Researcher: One lysine on this target is touched by both chains of the antibody, so it makes a good starting point. The target is a bacterial S-adenosylmethionine decarboxylase, perhaps only one domain of it, and the binder is an antibody Fv.
The target sequence: MKKTKNYGKELIVDLHNCDPSTFSRKIIGRYFKELCKLIDMKRCELYWWDDYGLPPEKRQTKPHLKGTSAVQFIMTSNIVIHTLDILKNVYINIFSCKNFDAHKAMNFTKKWFRGNIVNYKVIERK
The starting VH and VL: VH: EVQLVQSGPELKKPGASVKVSCKASGYTDPVYLINWVRQAPGQGLEWMGWIFSDKGETTYADDFKGRFVFSLDTSVSTAYLQISSLKAEDTAVYYCERQNSPGNWGQGTLVTVSS VL: DIQVTQSPSSLSASVGDRVTITCITSTDDFDRLNWYQQKPGKVPKLLISGADYLHPGVPSRFSGSGSGTDFTLTISSLQPEDVATYYCLQARFYHDTFGQGTKVEIK

Computed backbone of the complex, before any changes:
């Protein structure tokens, strides 16, 4: 008999020494598009939290704060990203009730941002 | 500091095999990507493909499907390129490149195939 | 197959000249276009990624521009140490493709 199925799973990936040329809204938006094609997920709304359009005095300057956050909703949950311009770090959560190849998603993410994976985890969601 | 050190030059006859090694040091990441790049004498760079340390996922450029095989031994942090049934046109410098910050190229390995 | 075409294949210029190298790709791949420099007898070095991001330590006389399928590497004032072959690379997940290279020499 097979185990009782979880609700879904979540992939967490932490990348260091990433390529900052990949941290623009344009390139992150394309990442979501191509990632979702790779793992067969249907994209919904995409929302941003960053300094885009802010006057210089309102922008973040501290290394651990200066960056871009975004949430790509998908039909089966969401994908969250946080990039840090000065530290060159990328933090990604991929959560879905629809099954997906977490290892292929992780490898795609590493190659996309040209970073070093320093931590990752696949978490079953009850 | 991080570095990639490749095995020394090889002189082979047509039809033989060769295995080029690429040993990484100073890296701690649990998943890494190694690209292989060929450069024939006086010619440009050719991307051959990549291998991920995670489950050994690979891809090969079309011209390198068949006789060219990438592998990894993660216990010694070493990537390998094996070329079978060597041909004279396989004479080239073979580079490994570990994707991360700039400057992560191995020094190259010259493979010479001649009768 | 994906094609990446550089022009010119070689050029010769004087110190101080502006040098322009072009790279045309057969597909639009999100401006994921990198430029590499390979000096004689040396390993390749990444100069520019994402079409226009200049990596730390690369002289400011280097710049990149373009989008879609048309990209340009510019050296604003050629120096003797810039003698090298320059390659563009279109970076995709399953298939990276180098241009054929542009050899830059000093007259």
């Amino acid at each position: 008999m097979k185990k009782t199925k979880n609700y879904g799973k979540e992939l967490i990936v932490d990348l260091h020494n990433c390529d900052p040329s990949t941290f623009s809204r344009k390139i992150i938006g394309r990442y979501f598009k191509e990632l979702c094609k790779l793992i067969d997920m249907k994209r919904c709304e995409l929302y941003w939290w960053d300094d885009y359009g802010l006057p210089p005095e309102k922008r973040q300057t501290k290394p651990h704060l200066k960056g871009t956050s975004a949430v790509q909703f998908i039909m089966t949950s969401n994908i969250v990203i946080h990039t840090l311009d000065i530290l060159k770090n990328v933090y990604i959560n991929i959560f879905s009730c629809k099954n997906f190849d977490a290892h292929k998603a992780m490898n795609f993410t590493k190659k996309w941002f040209r970073g070093n994976i320093v931590n990752y985890k696949v978490i079953e969601r009850k | 500091e991080v570095q990639l050190v490749q095995s020394g030059p090889e002189l082979k006859k047509p039809g033989a095999s060769v295995k080029v090694s690429c040993k990484a040091s100073g890296y701690t990441d649990p998943v890494y990507l190694i690209n292989w790049v060929r450069q024939a004498p006086g010619q440009g760079l050719e991307w051959m493909g990549w291998i991920f340390s995670d489950k050994g996922e690979t891809t090969y450029a079309d011209d390198f499907k068949g006789r060219f095989v990438f592998s990894l031994d993660t216990s010694v942090s070493t990537a390998y390129l094996q070329i079978s049934s060597l041909k004279a046109e396989d004479t080239a410098v073979y580079y490994c490149e570990r994707q991360n910050s700039p400057g992560n190229w191995g020094q190259g390995t010259l493979v010479t195939v001649s009768s | 197959d994906i094609q990446v075409t550089q022009s010119p294949s070689s050029l010769s210029a004087s110190v101080g000249d502006r040098v322009t190298i072009t790279c045309i790709t057969s597909t639009d791949d999100f401006d994921r276009l990198n430029w590499y420099q390979q000096k004689p007898g040396k390993v390749p070095k990444l100069l520019i990624s994402g079409a226009d991001y200049l990596h730390p330590g690369v002289p400011s006389r280097f710049s990149g521009s373009g989008s879609g399928t048309d990209f340009t590497l510019t050296i604003s004032s050629l120096q003797p140490e810039d003698v090298a072959t320059y390659y563009c690379l279109q970076a995709r997940f399953y298939h990276d493709t180098f241009g054929q290279g542009t050899k830059v020499e000093i007259k």
What surrounds that lysine?

Modeller: It is K111 on the target, and residues are counted sequentially along each chain shown. In the starting design, VL D96 forms a salt bridge with it, VL R92 reaches it through a backbone H-bond, and the VH Q99 side chain H-bonds to its backbone. K104, K110 and R114 lie nearby, so the site is rich in positive charge. Further along, VH V31 meets a greasier patch of M106, I117 and Y120. All of this, poses and rankings alike, is output from a structure prediction model, not laboratory measurement.

Researcher: The first candidate is VH E97K, in CDR-H3. How does it compare with the starting design, which serves as the baseline?

Modeller: It is predicted to be very harmful, so the baseline stays. E97 has no steady contact with the target, and the lysine version gives no pose reliable enough to read. A likely reason is charge: the replacement puts a positive side chain near an already positive surface.

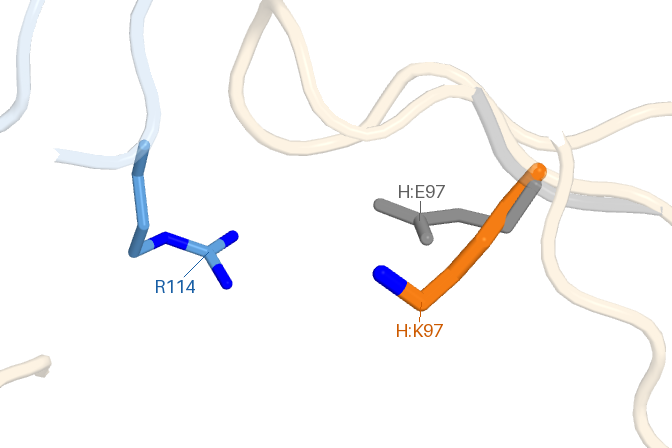
VH E97K laid onto the earlier design's pose, near target R114; the old side chain is gray, the new one orange and the target blue. The close-ups each come from a single predicted structure, whose polar contacts are dashed; only those that persist from model to model count as bonds in the text.

Researcher: What about VL D96Y, in CDR-L3?

Modeller: That candidate scores far below the baseline, which is kept. D96 holds the salt bridge with K111, and tyrosine has no negative charge to replace it. The new pose is too uncertain to show what tyrosine does instead, but the lost charge pairing probably matters.

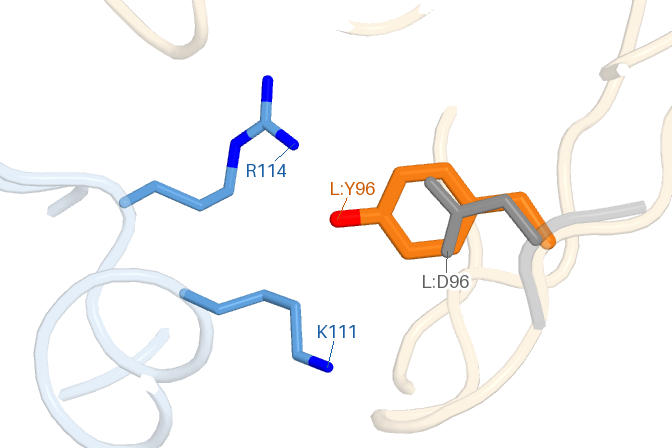
VL D96Y, with target residues K111 and R114.

Researcher: VH V31L, in CDR-H1, swaps one hydrophobic side chain for a larger one. What happens?

Modeller: A large drop is predicted, and the baseline is unchanged. V31 nestles against M106, I117 and Y120, while the leucine candidate has no trustworthy pose. Since leucine is also hydrophobic, its extra bulk is the likelier problem.

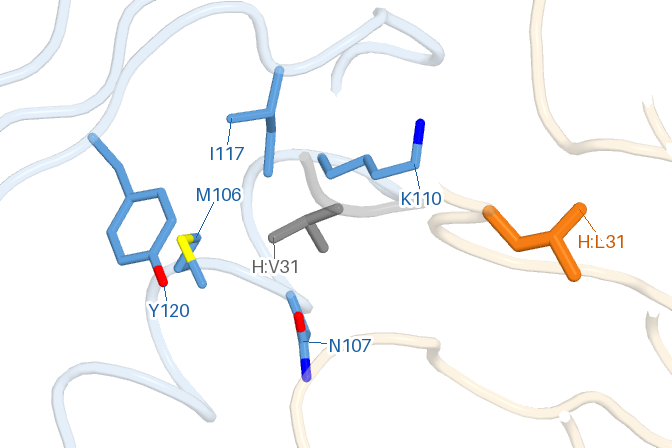
VH V31L laid onto the earlier design's pose, with target residues M106, N107, K110, I117 and Y120.

Researcher: Next come two replacements together, VH F52S in CDR-H2 and VL Y53H in CDR-L2.

Modeller: Together they are predicted to be very harmful, and neither is carried forward. F52 lies against N107 and K110, and Y53 covers P20 and S21. Both edits give up aromatic surface or reduce it, which may be the cost, but the pair can't be separated here and its pose is unreliable.

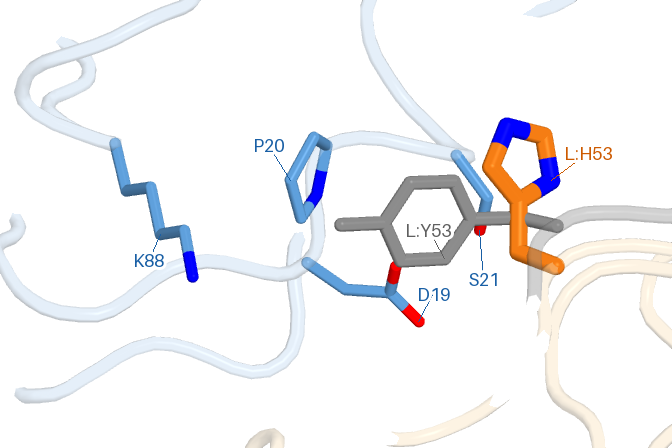
VL Y53H, with target residues D19, P20, S21 and K88.

Researcher: And the pair VH D29N, in CDR-H1, with VL D31S, in CDR-L1?

Modeller: This candidate scores above the baseline and replaces it. N29 keeps the contact with N116 that D29 had. S31 loses D31's salt bridge with K26, while VH S101 gains a backbone-to-backbone H-bond with R114. The contacts don't clearly explain the gain, and nothing shows which replacement earns it.

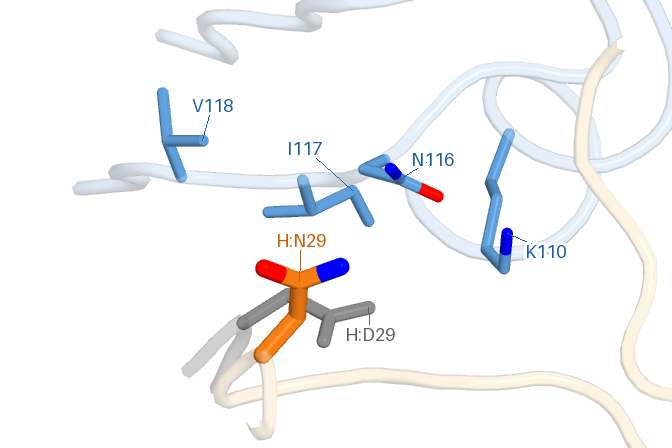
VH D29N, with target residues K110, N116, I117 and V118.

Researcher: On that new baseline, what do VH E57K, in CDR-H2, and VH Q99E, in CDR-H3, do together?

Modeller: They are predicted to be very harmful, so both are dropped. E57 H-bonds to N107. Q99 makes a backbone H-bond to K110, uses its side chain to H-bond the backbone of K111, and touches K111 and R114. With no dependable pose for the pair, blame can't be assigned, though a lysine at 57 would bring positive charge close to K104.

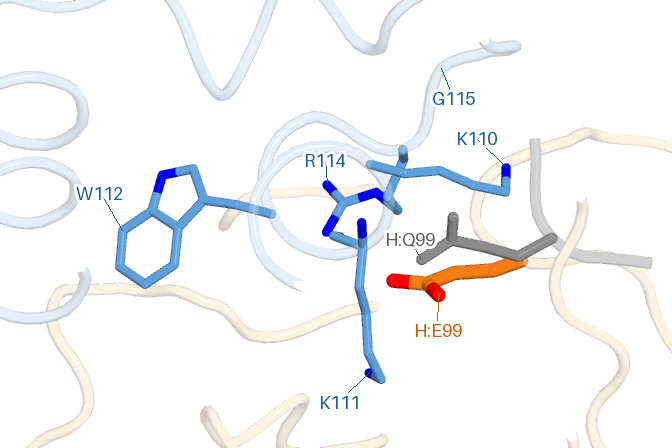
VH Q99E laid onto the earlier design's pose, with target residues K110, K111, W112, R114 and G115.

Researcher: VL R32H, in CDR-L1, is a single replacement. Where does it land?

Modeller: Above the baseline, so H32 is carried forward. R32 rests against W112 and H-bonds to its backbone; H32 instead contacts T22 and R114. Elsewhere, VH F52 loses its contact with K110. Histidine is smaller and usually less positive than arginine, which may ease repulsion near R114.

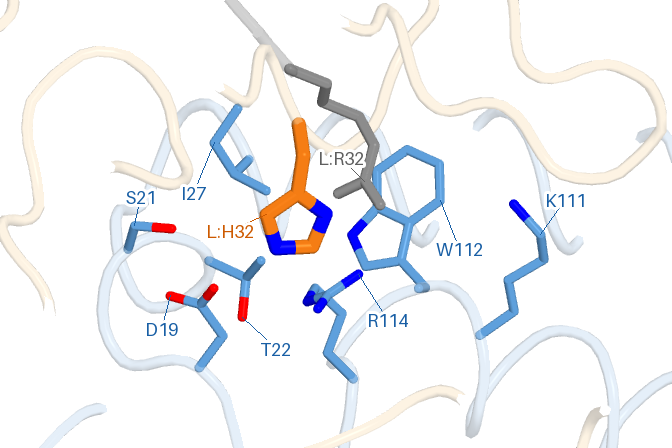
VL R32H, with target residues D19, S21, T22, I27, K111, W112 and R114.

Researcher: Now VH Q99D together with VL S31T.

Modeller: The pair looks harmless, level with the baseline, which stays as it is. D99 gains salt bridges with K111 and R114 and a backbone H-bond to K110, but gives up Q99's side-chain H-bond to the K111 backbone. T31 loses S31's contact with W112, and VH E57 gains a salt bridge with K104. The gains and losses may simply offset each other.

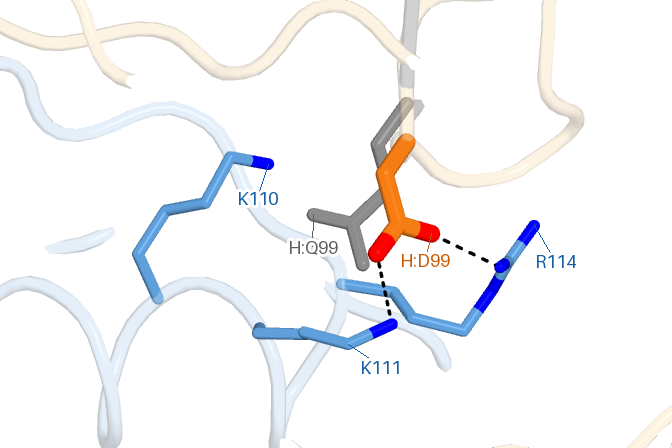
VH Q99D, with target residues K110, K111 and R114.

Researcher: VH F52Y keeps the ring and adds a hydroxyl. Is that tolerated?

Modeller: No, it scores far below the baseline, and F52 remains. The phenylalanine sits against N107; the tyrosine candidate yields no pose worth interpreting. The added polar group is probably unwelcome, which would also fit the earlier failure of the pair containing serine here.

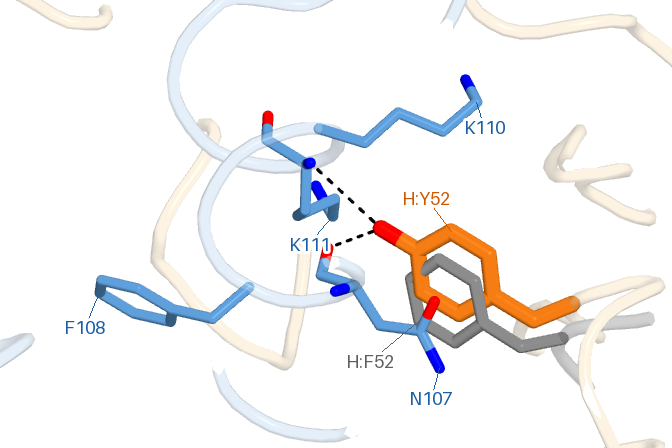
VH F52Y, with target residues N107, F108, K110 and K111.

Researcher: How does VL F30L, in CDR-L1, fare?

Modeller: It is predicted to be harmless, with no real change, so the baseline keeps F30. That residue makes a backbone H-bond to R30, and with leucine only a glancing contact is left. VH F52 regains its contact with K110. The ring at position 30 seems to contribute little in this pose.

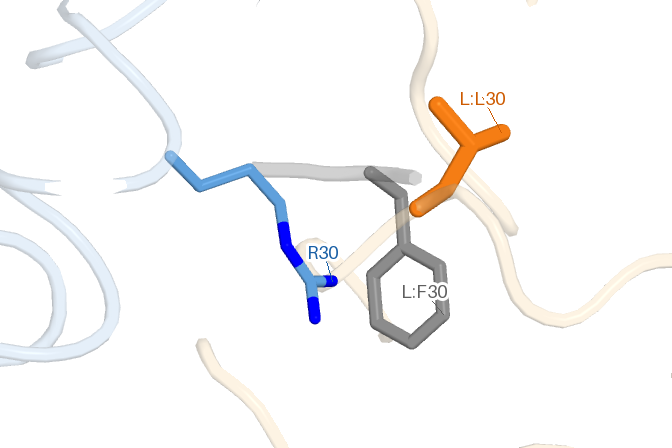
VL F30L, with target residue R30.

Researcher: Then VL F30W combined with VL F93Y, the latter in CDR-L3?

Modeller: This pair also scores about level, and neither replacement is adopted. W30 reaches E34, F108 and W112. Y93 keeps all of F93's contacts, with L38, N107, F108 and K111, and adds a backbone H-bond to K111. VH F52 again touches K110. The extra contacts bring no predicted gain, and nothing in the pose says why.

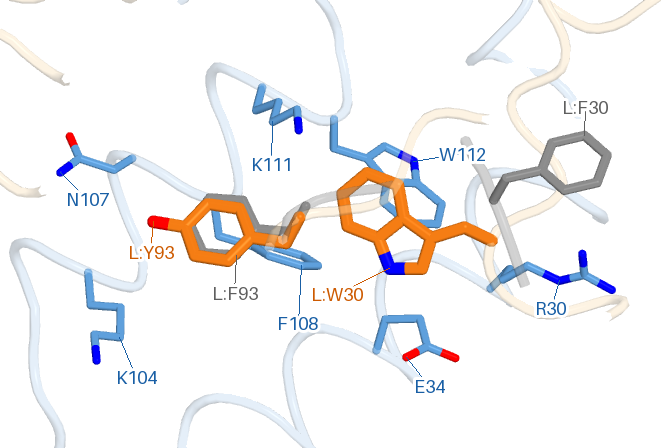
VL F30W and F93Y, with target residues R30, E34, K104, N107, F108, K111 and W112.

Researcher: What if that same position becomes polar, as in VL F93Q?

Modeller: The candidate falls clearly below the baseline, so F93 stays. Glutamine keeps only the contact with F108, losing L38, N107 and K111, and neighbouring VL Y94 lets go of L38. New contacts from VH F52 to K110 and VL F30 to R30 don't make up for it. Losing a broad aromatic surface is the likely cost.

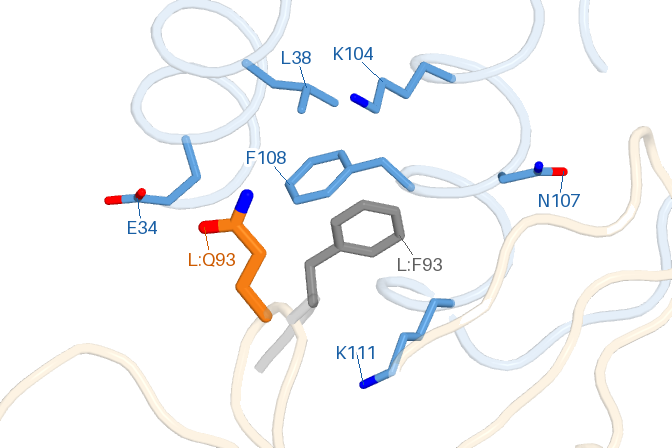
VL F93Q, with target residues E34, L38, K104, N107, F108 and K111.

Researcher: VH D54Y, in CDR-H2, arrives with VH Q99D. What is the result?

Modeller: Harmful, by a plain margin, and the baseline holds. D54 H-bonds to H103 and touches M106; Y54 still touches both and adds Y120, but the H-bond is gone. D99 makes the same salt bridges to K111 and R114 as before, while VL R92 loses its backbone H-bond to K111. Q99D was harmless alongside S31T, so suspicion leans towards losing the acid at 54, without proof.

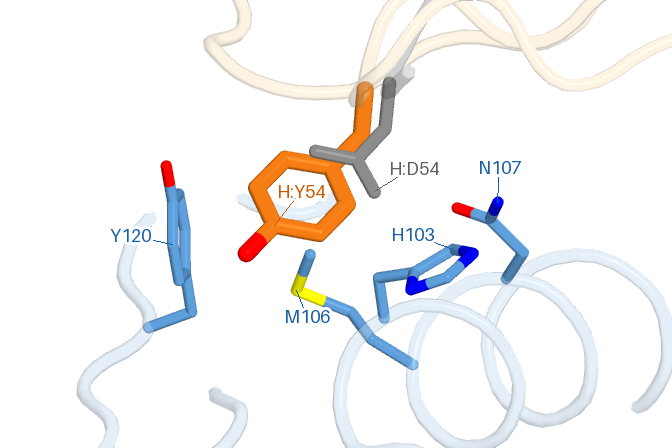
VH D54Y, with target residues H103, M106, N107 and Y120.

Researcher: VH V31T is close to valine in size. Does that rescue the position?

Modeller: It doesn't; the prediction is again far below the baseline, and V31 is retained. Threonine keeps I117 but loses M106 and Y120, and VH N29 loses N116, although VH F52 gains K110. With size nearly matched, the added polarity is the probable fault.

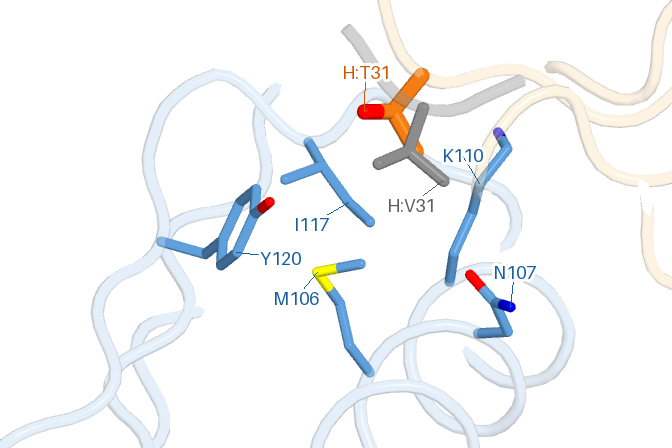
VH V31T, with target residues M106, N107, K110, I117 and Y120.

Researcher: And VL Y53V, tried alone?

Modeller: It scores plainly below, so Y53 stays in the baseline. Valine still meets S21 but no longer P20, and VH E57 loses its H-bond to N107, while VL F30 picks up W112. Valine is probably too small to cover what tyrosine covers.

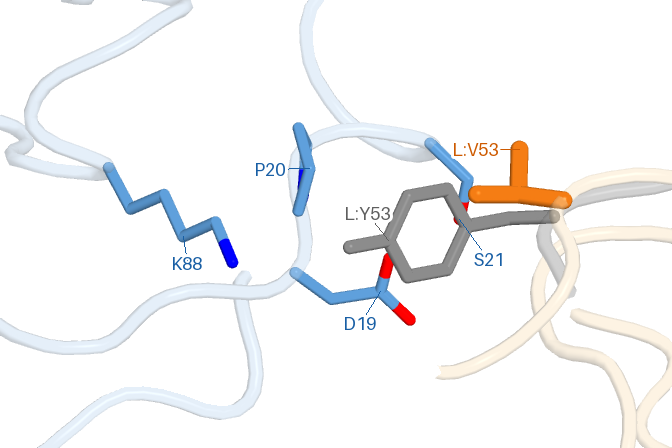
VL Y53V, with target residues D19, P20, S21 and K88.

Researcher: VL A91F, in CDR-L3, goes from very small to large. What is predicted?

Modeller: A helpful change: the candidate scores above the baseline and takes its place. A91 only grazes K111, whereas F91 lies against K111 and R114. VH E57 gains a salt bridge with K104 and VL F93 a backbone H-bond to K111, while VH W50 loses K111. An aromatic ring beside positive side chains is often favorable, which may be the reason.

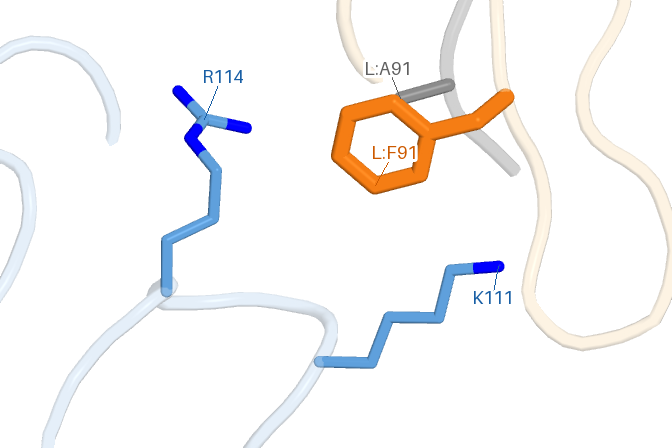
VL A91F, with target residues K111 and R114.

Researcher: On this baseline, how does VL F93R do?

Modeller: It is predicted to be harmful, to a plain degree, and F93 is kept. Arginine gains a salt bridge with E34 and still touches F108, but loses L38, K104, N107 and K111. VL Y94 also loses its H-bond to K104, though VH W50 regains K111. One new salt bridge seems not to repay the lost aromatic surface.

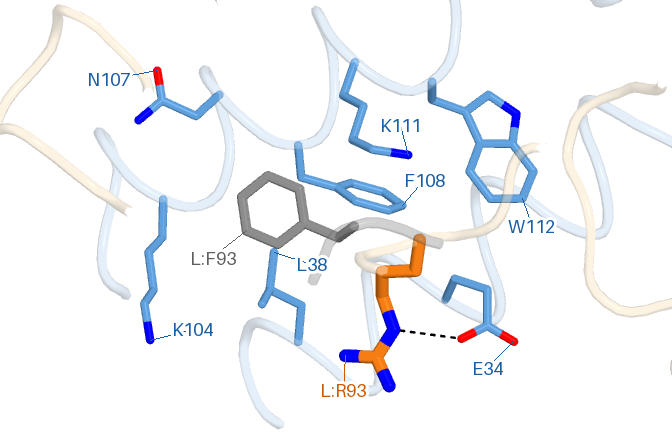
VL F93R, with target residues E34, L38, K104, N107, F108, K111 and W112.

Researcher: Which design stands at the end?

Modeller: The one carrying VH D29N with VL D31S, R32H and A91F. It is predicted to score far above the start, with a confident modelled interface, though whether it really binds is unknown.
The final VH and VL: VH: EVQLVQSGPELKKPGASVKVSCKASGYTNPVYLINWVRQAPGQGLEWMGWIFSDKGETTYADDFKGRFVFSLDTSVSTAYLQISSLKAEDTAVYYCERQNSPGNWGQGTLVTVSS VL: DIQVTQSPSSLSASVGDRVTITCITSTDDFSHLNWYQQKPGKVPKLLISGADYLHPGVPSRFSGSGSGTDFTLTISSLQPEDVATYYCLQFRFYHDTFGQGTKVEIK

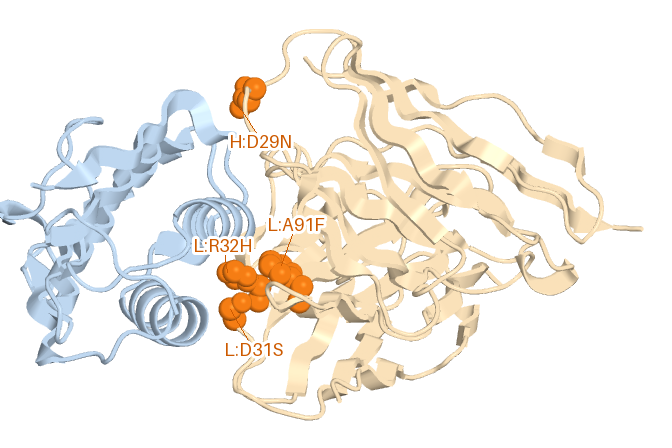
The whole final complex, with the target pale blue, the binder pale orange and the side chains that differ from the start as orange spheres.

Researcher: So what does this target want from a binder?

Modeller: The predictions favor a snug hydrophobic contact at VH 31, where valine suits M106, I117 and Y120 while leucine and threonine both fail badly. They favor phenylalanine at VH 52, since even tyrosine is heavily penalised. VL 93 needs an aromatic side chain against L38, N107, F108 and K111: glutamine and arginine both lose out, while tyrosine is tolerated in a pair. Tyrosine at VL 53 covers P20 and S21 better than valine does.

Around the lysines, acids are favored. VL D96 pairs with K111, and its loss is costly. VH E57 near K104 and VH D54 beside H103 look valuable too, but they were replaced only in pairs, so that is less certain. An aromatic ring at VL 91 and histidine at VL 32 are each favored on their own evidence. VH 99 accepts glutamine, and aspartate in one pair; VL 30 is forgiving.

What to avoid is added positive charge near K104, K111 and R114, bulk or polarity at VH 31, and polar replacements at VH 52 and VL 93. The gain from VH D29N with VL D31S belongs to the pair, and its cause remains open.